# A helical minibinder against a Flavobacterium adhesin head domain

A tyrosine on a strand, surrounded by leucine, isoleucine and valine side chains, marked the middle of the binding site on the auto-transporter adhesin head GIN domain-containing protein from Flavobacterium. A short helical stretch bordered one end of the site and a proline-containing loop the other. The binder was a 70-residue miniprotein. All structures and effects on binding described here were computed, not measured.

Target sequence: MTTVSCKSQNLEAKELKNFKLKNLIGNINYFQSYTLVDNLVNIVIIKNPPGSAKNEESGEVSNNLYLSKCEFGELPICKLYLLENFININIVKVYEDKKNIKIDITSGNFNQRKSNTILISLN

Starting binder sequence: NDEDYEFSQMILVIALFAVSSFRAANGGKKATPEEVMAFYKKNGYYKELEGNPEAVKDFEETVKALVAMQ

Co-folded model of the target and the binder:
């Protein structure tokens, strides 16, 4: 009938491969939630150690983004995503349309910023 | 060492999933650590941590850190 739902158990957390993270608690420096139309998006940014920005010019560090996308509901279906190696990332806007969740970001060395949009398919 | 890294990453992922799932089930409501723990246990996601007290402790601490930053 309806007793036990296993929808959330479909999270594929094991997709994160070949990562070197130190004590995660000490490196979590950003958490924001975005309530969209049909989805809740959570973004955690983890700062990598000094020297991790491969160009190393100035103590700039790379960051990894851990994102969750969860459908609203009593037992939400959630998917997790990892995006690696952004330098000085800033989240500008999070929004959705019929096809995608879109995350506008800026990143890069302080003297050479670039903008990108991360797309997460709703299909 | 690589094993400690992978373990810590696993804990973060599970904690993020737990906090995110709770909030999605509750209309985006900000969570308390106690609510997240109860929700996660209720839905059977705690199985990977049961029997490993250090994993449970690390999971709980990570949930607290995420919740404090909401």
């Amino acid at each position: 009938m309806t007793t036990v739902s296993c929808k959330s158990q479909n999270l594929e957390a094991k997709e994160l491969k070949n990562f070197k993270l130190k004590n995660l608690i000490g490196n979590i420096n950003y958490f924001q939630s975005y309530t969209l139309v049909d989805n809740l998006v959570n973004i955690v940014i983890i700062k990598n150690p000094p020297g991790s920005a491969k160009n190393e010019e100035s103590g700039e560090v790379s960051n990894n983004l851990y994102l969750s996308k969860c459908e609203f509901g009593e037992l939400p279906i959630c998917k997790l995503y990892l995006l690696e190696n952004f330098i000085n990332i800033n989240i500008v806007k999070v929004y959705e349309d019929k096809k995608n969740i879109k995350i506008d970001i800026t990143s890069g060395n302080f003297n050479q910023r670039k903008s990108n949009t991360i797309l997460i398919s709703l299909n | 060492n690589d094993e400690d890294y992978e373990f810590s990453q696993m804990i973060l992922v599970i904690a993020l999933f737990a906090v995110s799932s709770f909030r999605a089930a509750n209309g985006g409501k900000k969570a308390t650590p106690e609510e997240v723990m109860a929700f996660y246990k209720k839905n059977g996601y705690y199985k990977e941590l049961e029997g490993n007290p250090e994993a449970v402790k690390d999971f709980e601490e990570t949930v607290k850190a995420l919740v404090a930053m909401q």

The binder's helix 1 lay across the site, with its L12 and L16 against that tyrosine, target Y66, and its A24 against the loop around target P76. Helix 4 ran from target I25 toward F31. Each mutant was compared with the parent sequence, meaning the best design up to that point. Mutations always refer to the binder.

## Helix 1 and the target's strands

The R23Y mutant ranked far worse than the starting design. Binder R23 had formed a hydrogen bond with target S33, whereas with tyrosine no reliable binding pose emerged. A rigid aromatic ring may have been hard to accommodate there.

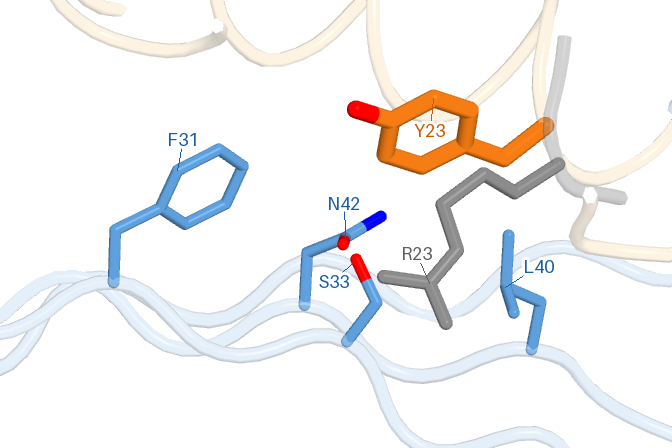
R23Y near target F31, S33, L40 and N42, with the old side chain in gray, the new one in orange and target residues in blue. Only one of the repeated predictions is pictured each time, with dashes for its possible hydrogen bonds; some don't hold up in repeat predictions, and the text doesn't count them.

R23M was expected to enhance affinity greatly, and this mutant became the parent sequence. Methionine gave up the hydrogen bond to target S33 and rested against L40, while binder F17 gained contact with target L80. A flexible, uncharged side chain probably suited this partly nonpolar spot better than either arginine or tyrosine.

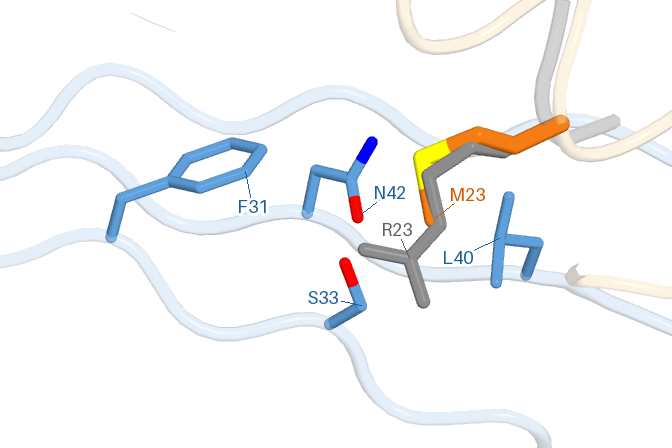
R23M beside target F31, S33, L40 and N42.

D4Y/V13I/L16K was expected to be a much weaker binder. Binder D4 had made no lasting contact, V13 had touched target Y66, and L16 had sat among target V44, Y66, S68 and L80. The mutant could not be placed with confidence. Burying a lysine in that largely hydrophobic patch was the likeliest cause, although L16K was not tested alone.

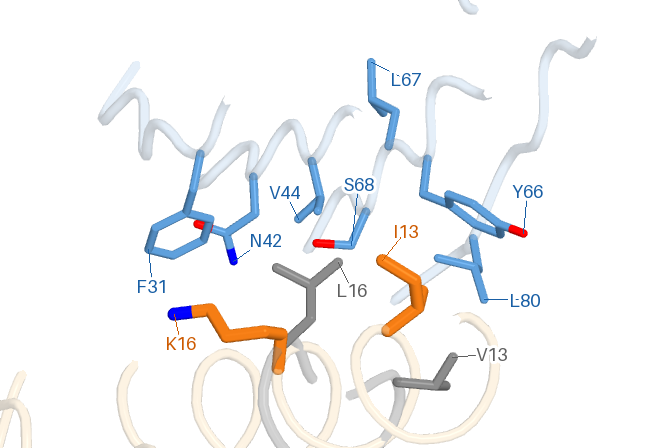
L16K and V13I with target F31, N42, V44, Y66, L67, S68 and L80.

## The two ends of helix 1

S8L ranked about level with the parent sequence and was not kept. The serine had only grazed target L21 and L24, while leucine lay against target K20 and L21. Closer contact at this edge was not enough on its own.

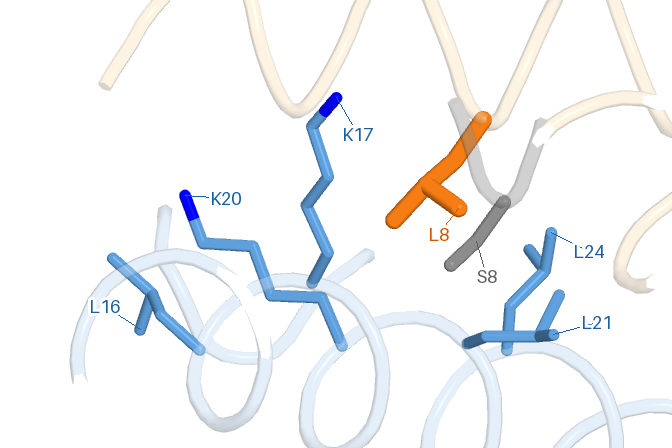
S8L next to target L16, K17, K20, L21 and L24.

The N1W/L12I/A25L mutant ranked far worse. It adopted a different pose, in which binder position 12 left target I46 and Y66 for K20, L21 and L24. Binder W1 reached target P49, where the asparagine had made no stable contact, and L25 lost target E74, kept P76 and added L40, C70 and F72. The new contacts apparently did not compensate for the rearrangement, which could not be traced to one mutation.

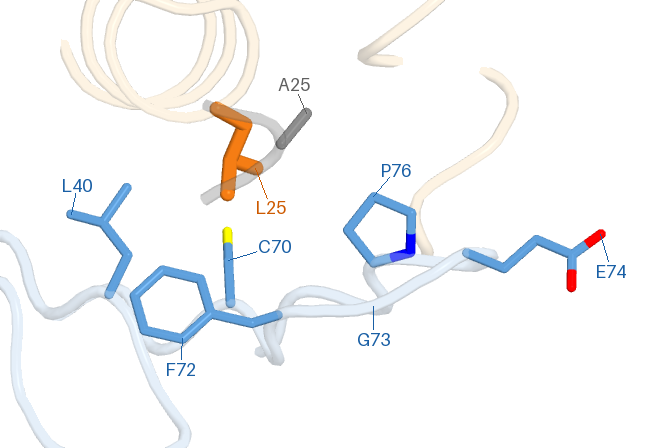
A25L among target L40, C70, F72, G73, E74 and P76.

L12D/S20A/A24Y was expected to reduce affinity sharply. No credible pose was found, and each mutation offered a possible reason. Aspartate put a charge where binder L12 had covered target I46 and Y66. Alanine removed the S20 hydroxyl that bonded to target N42 and S68. Tyrosine probably crowded the space where binder A24 had nestled against target L40, C70, F72 and P76, close enough for a backbone hydrogen bond with G73.

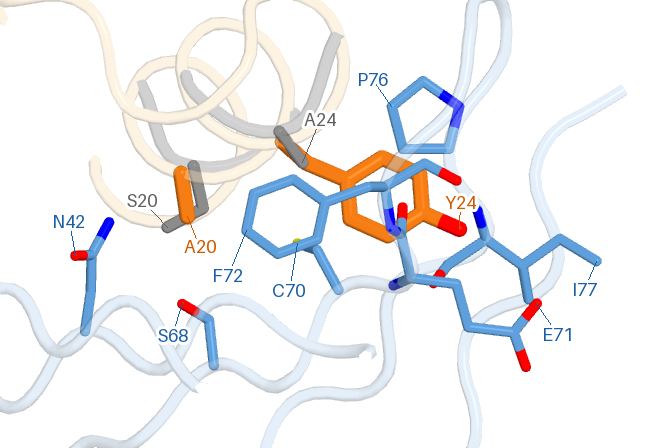
A24Y and S20A laid onto the parent's pose, with target N42, S68, C70, E71, F72, P76 and I77.

## The joint face of helices 1 and 4

Q9L/V13E/T62I ranked better and replaced the parent sequence. Binder position 9 traded a hydrogen bond to target Y66 for packing against L24, position 13 kept Y66 and added L80, and position 62 moved from target I25 to L21. As the pose shifted, binder Y5 formed a hydrogen bond with target N27 and binder E61 met L21, while F17 lost target L80 and M23 lost L40. Better hydrophobic cover of the target's helical leucines may explain the gain, though the mutations were not separated.

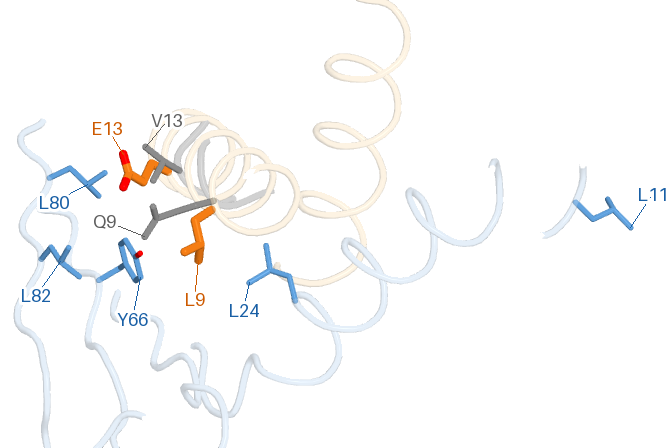
Q9L and V13E with target L11, L24, Y66, L80 and L82.

F17A was expected to leave affinity essentially unchanged and was set aside. Phenylalanine had leaned on target C78, whereas alanine hardly reached C78 or L80. Binder E13 also lost target L80, and binder A24 lost C70. The ring therefore seemed to contribute little.

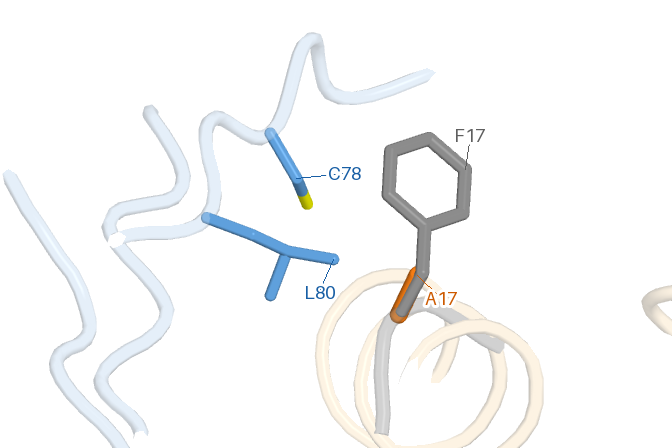
F17A facing target C78 and L80.

S21E/M23K/M69F was expected to be a weaker binder. Binder E21 pressed on target P76 and C78, which serine had only brushed, and K23 stayed as loosely engaged as methionine had been. Binder F69 added target N29 to the existing contacts with I28, Y30 and F31, and V19 gained F31. However, binder L16 lost target S68 and A24 lost L40. New charges near nonpolar surface, or this loosening along helix 1, could have outweighed the additions.

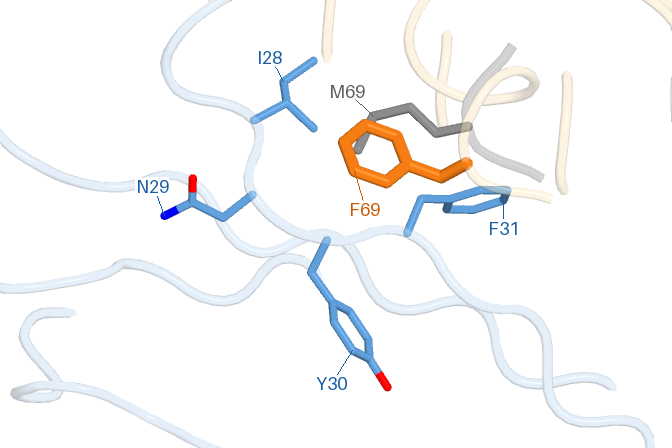
M69F against target I28, N29, Y30 and F31.

The L9A/K57L/Q70E mutant ranked worse. Binder E70 kept target F31 and added a hydrogen bond to S33, M69 gained target N29, and position 57 stayed out of contact. At the other end, shortening L9 removed its contact with target L24. Binder Y5 also lost target L24 and N27, and E61 lost L21. The losses along the target's helix probably mattered more than the new hydrogen bond.

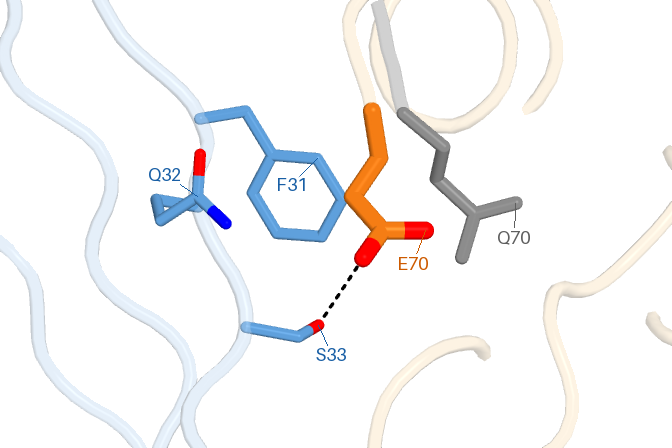
Q70E beside target F31, Q32 and S33.

For E13L/M23W/E61R, a large reduction in affinity was expected. Binder E13 had contacted target Y66 and L80, E61 had touched L21, and M23 had skimmed S33, L40 and N42. The mutant had no dependable pose. Tryptophan may have repeated the difficulty seen with tyrosine at position 23, but the other mutations could also have contributed.

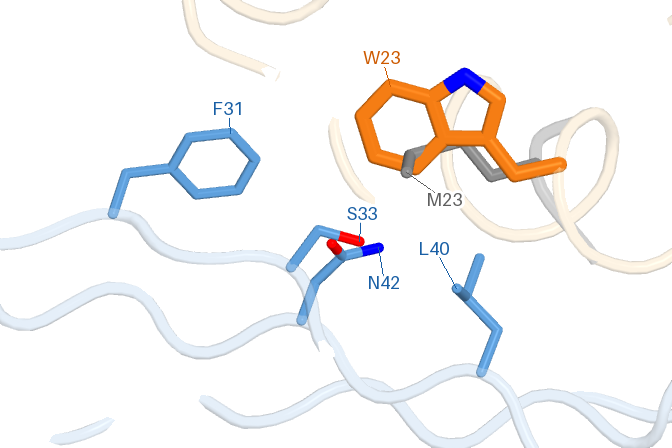
M23W near target F31, S33, L40 and N42.

## The binder's N terminus and the target's helix

E3P/S8L/K57E was expected to be a stronger binder and became the new parent sequence. Binder position 8 moved from target L24 to K20 and L21, while positions 3 and 57 made no persistent contact before or after. Binder D2 and D4 formed salt bridges with target K20, F17 regained L80, and binder L66 lost target F31. Since S8L alone had been neutral in an earlier parent, the gain may have depended on the combination. Proline, which restricts the backbone, might have helped orient the flanking aspartates.

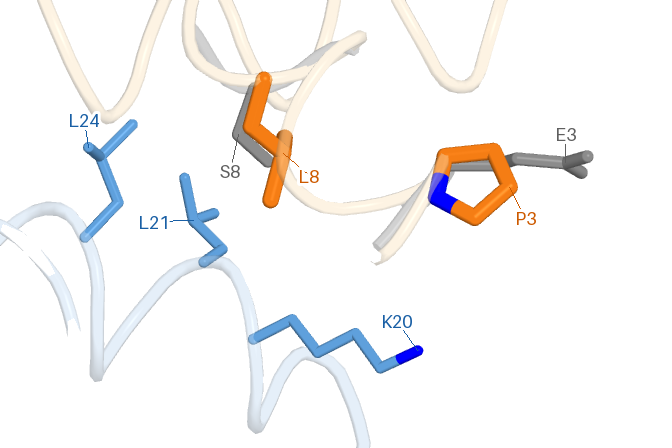
S8L and E3P with target K20, L21 and L24.

L8E ranked much the same as the parent sequence, so leucine stayed. Glutamate still lay against target K20 and L21 and also reached L24. Binder D4 lost its salt bridge, and L9 and I62 lost target L24, but binder Y5, L12 and L66 picked up target N23, L24 and F31, respectively. Position 8 appeared to tolerate either a nonpolar or an acidic side chain.

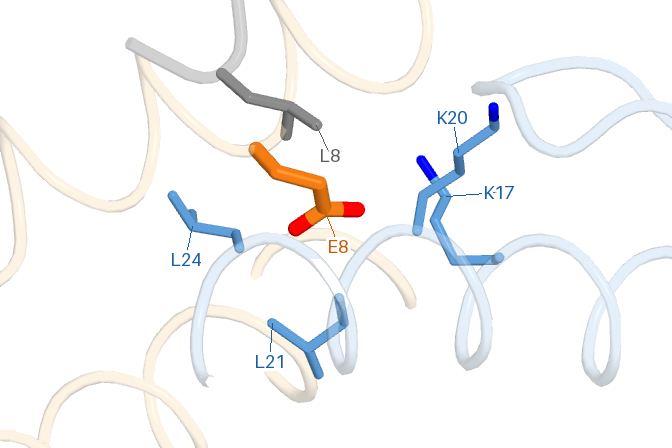
L8E alongside target K17, K20, L21 and L24.

## The target's loop and the surrounding surface

No real change in affinity was expected from S21Y, which was not adopted. Tyrosine spread over target L75, P76 and C78, where serine had made only glancing contact, and binder M23 regained target L40. This rim apparently had room for a ring but offered little reward for it.

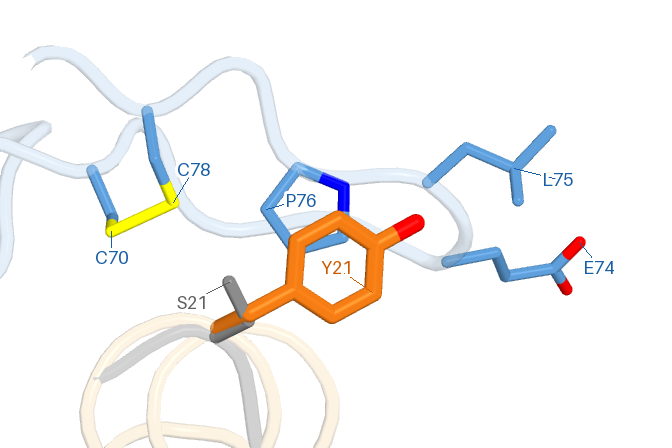
S21Y near target C70, E74, L75, P76 and C78.

A24D/L66V/M69Y ranked far worse. In the parent, binder A24 had fitted against the target's loop, L66 had covered target I28 and V44, and M69 had lain on I28, Y30 and F31. The mutant's placement was too uncertain to assign contacts. A charge in the snug alanine site was a plausible cause, though the helix 4 mutations could not be excluded.

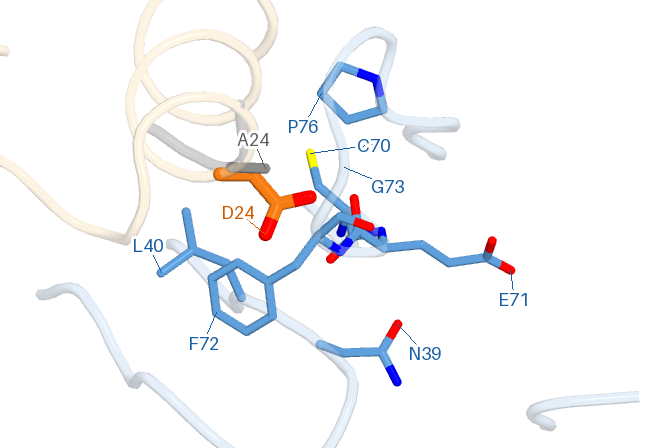
A24D laid onto the parent's pose, with target N39, L40, C70, E71, F72, G73 and P76.

The L12F/V19Q/A65F mutant ranked on a par with the parent sequence and was not carried forward. Binder F12 added target I28 and V44 to I46 and Y66, Q19 settled more firmly on F31, and F65 added I28 to I25. Binder M23 and L66 regained target L40 and F31, respectively. Yet binder L16 lost target Y66 and S68, and F17 lost L80, so the larger side chains seemed mainly to redistribute the packing.

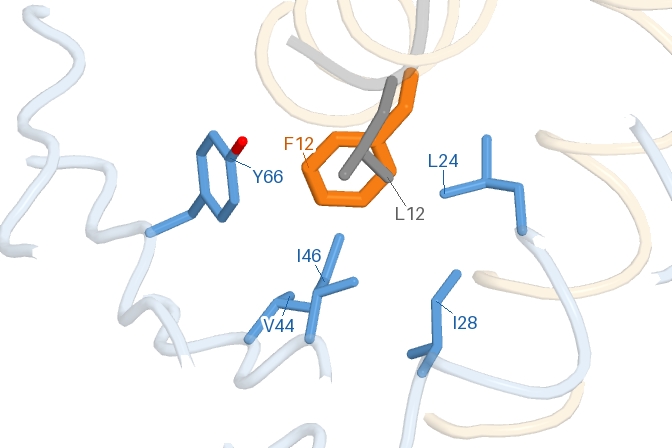
L12F among target L24, I28, V44, I46 and Y66.

D2N/F17H/L66K was expected to be a far weaker binder. Asparagine removed the charge that had paired binder D2 with target K20, histidine replaced the ring lying on target C78 and L80, and lysine put a charge where binder L66 had met target I28 and V44. No convincing pose resulted. Given the earlier tolerance of F17A, the lost salt bridge and especially the lysine were the more likely causes.

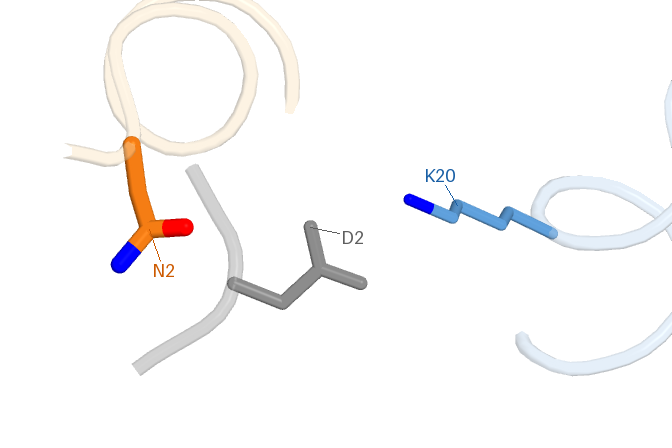
D2N laid onto the parent's pose, with target K20.

A25F ranked about the same, leaving the parent sequence in place. Phenylalanine added target E74 to the alanine's contact with P76, while binder L9 lost target L24. The ring probably lay on the outside of the loop, where bulk made little difference.

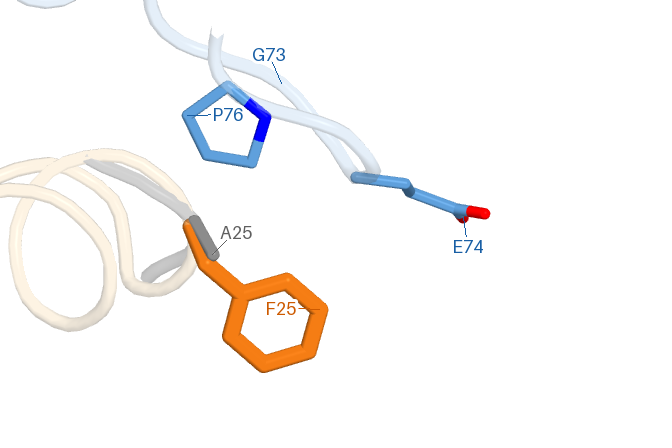
A25F beside target G73, E74 and P76.

## The interface as a whole

The best design carried E3P/S8L/Q9L/V13E/R23M/K57E/T62I. It ranked far better than the starting design, and its interface was predicted with confidence.

Final binder sequence: NDPDYEFLLMILEIALFAVSSFMAANGGKKATPEEVMAFYKKNGYYKELEGNPEAVEDFEEIVKALVAMQ

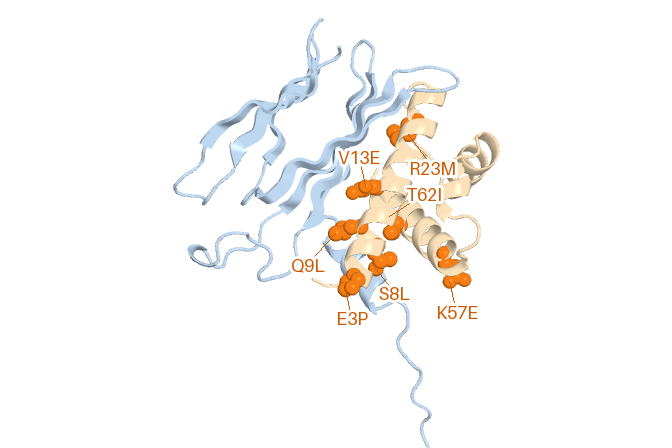
The final complex, with the target in pale blue, the binder in pale orange and side chains that differ from the start as orange spheres.

The predictions favored a hydrophobic center, with binder L12, L16 and L66 covering the patch formed by target I28, V44, I46, Y66 and L80, and binder M69 lying against target Y30 and F31. Toward the loop, they favored a small hydrogen-bonding serine at binder position 20 for target N42 and S68, and alanine at 24, whose backbone bonded to target G73. At the target's helix, the preferred design placed nonpolar L9 and I62 on target L24 and L21, Y5 on N27, and acidic D2 and D4 beside K20. These preferences came from combined mutations, so individual contributions remained uncertain.

The clearest single preference was at binder position 23, where flexible, uncharged methionine ranked far above arginine, and tyrosine far below it. Positions 8, 17, 21 and 25 tolerated changes in size or chemistry, and extra contact there brought no predicted gain by itself. The predictions argued against aromatic rings at 23, bulk or charge at 24, and charges at 12, 16 or 66, since every mutant carrying one of these ranked far worse.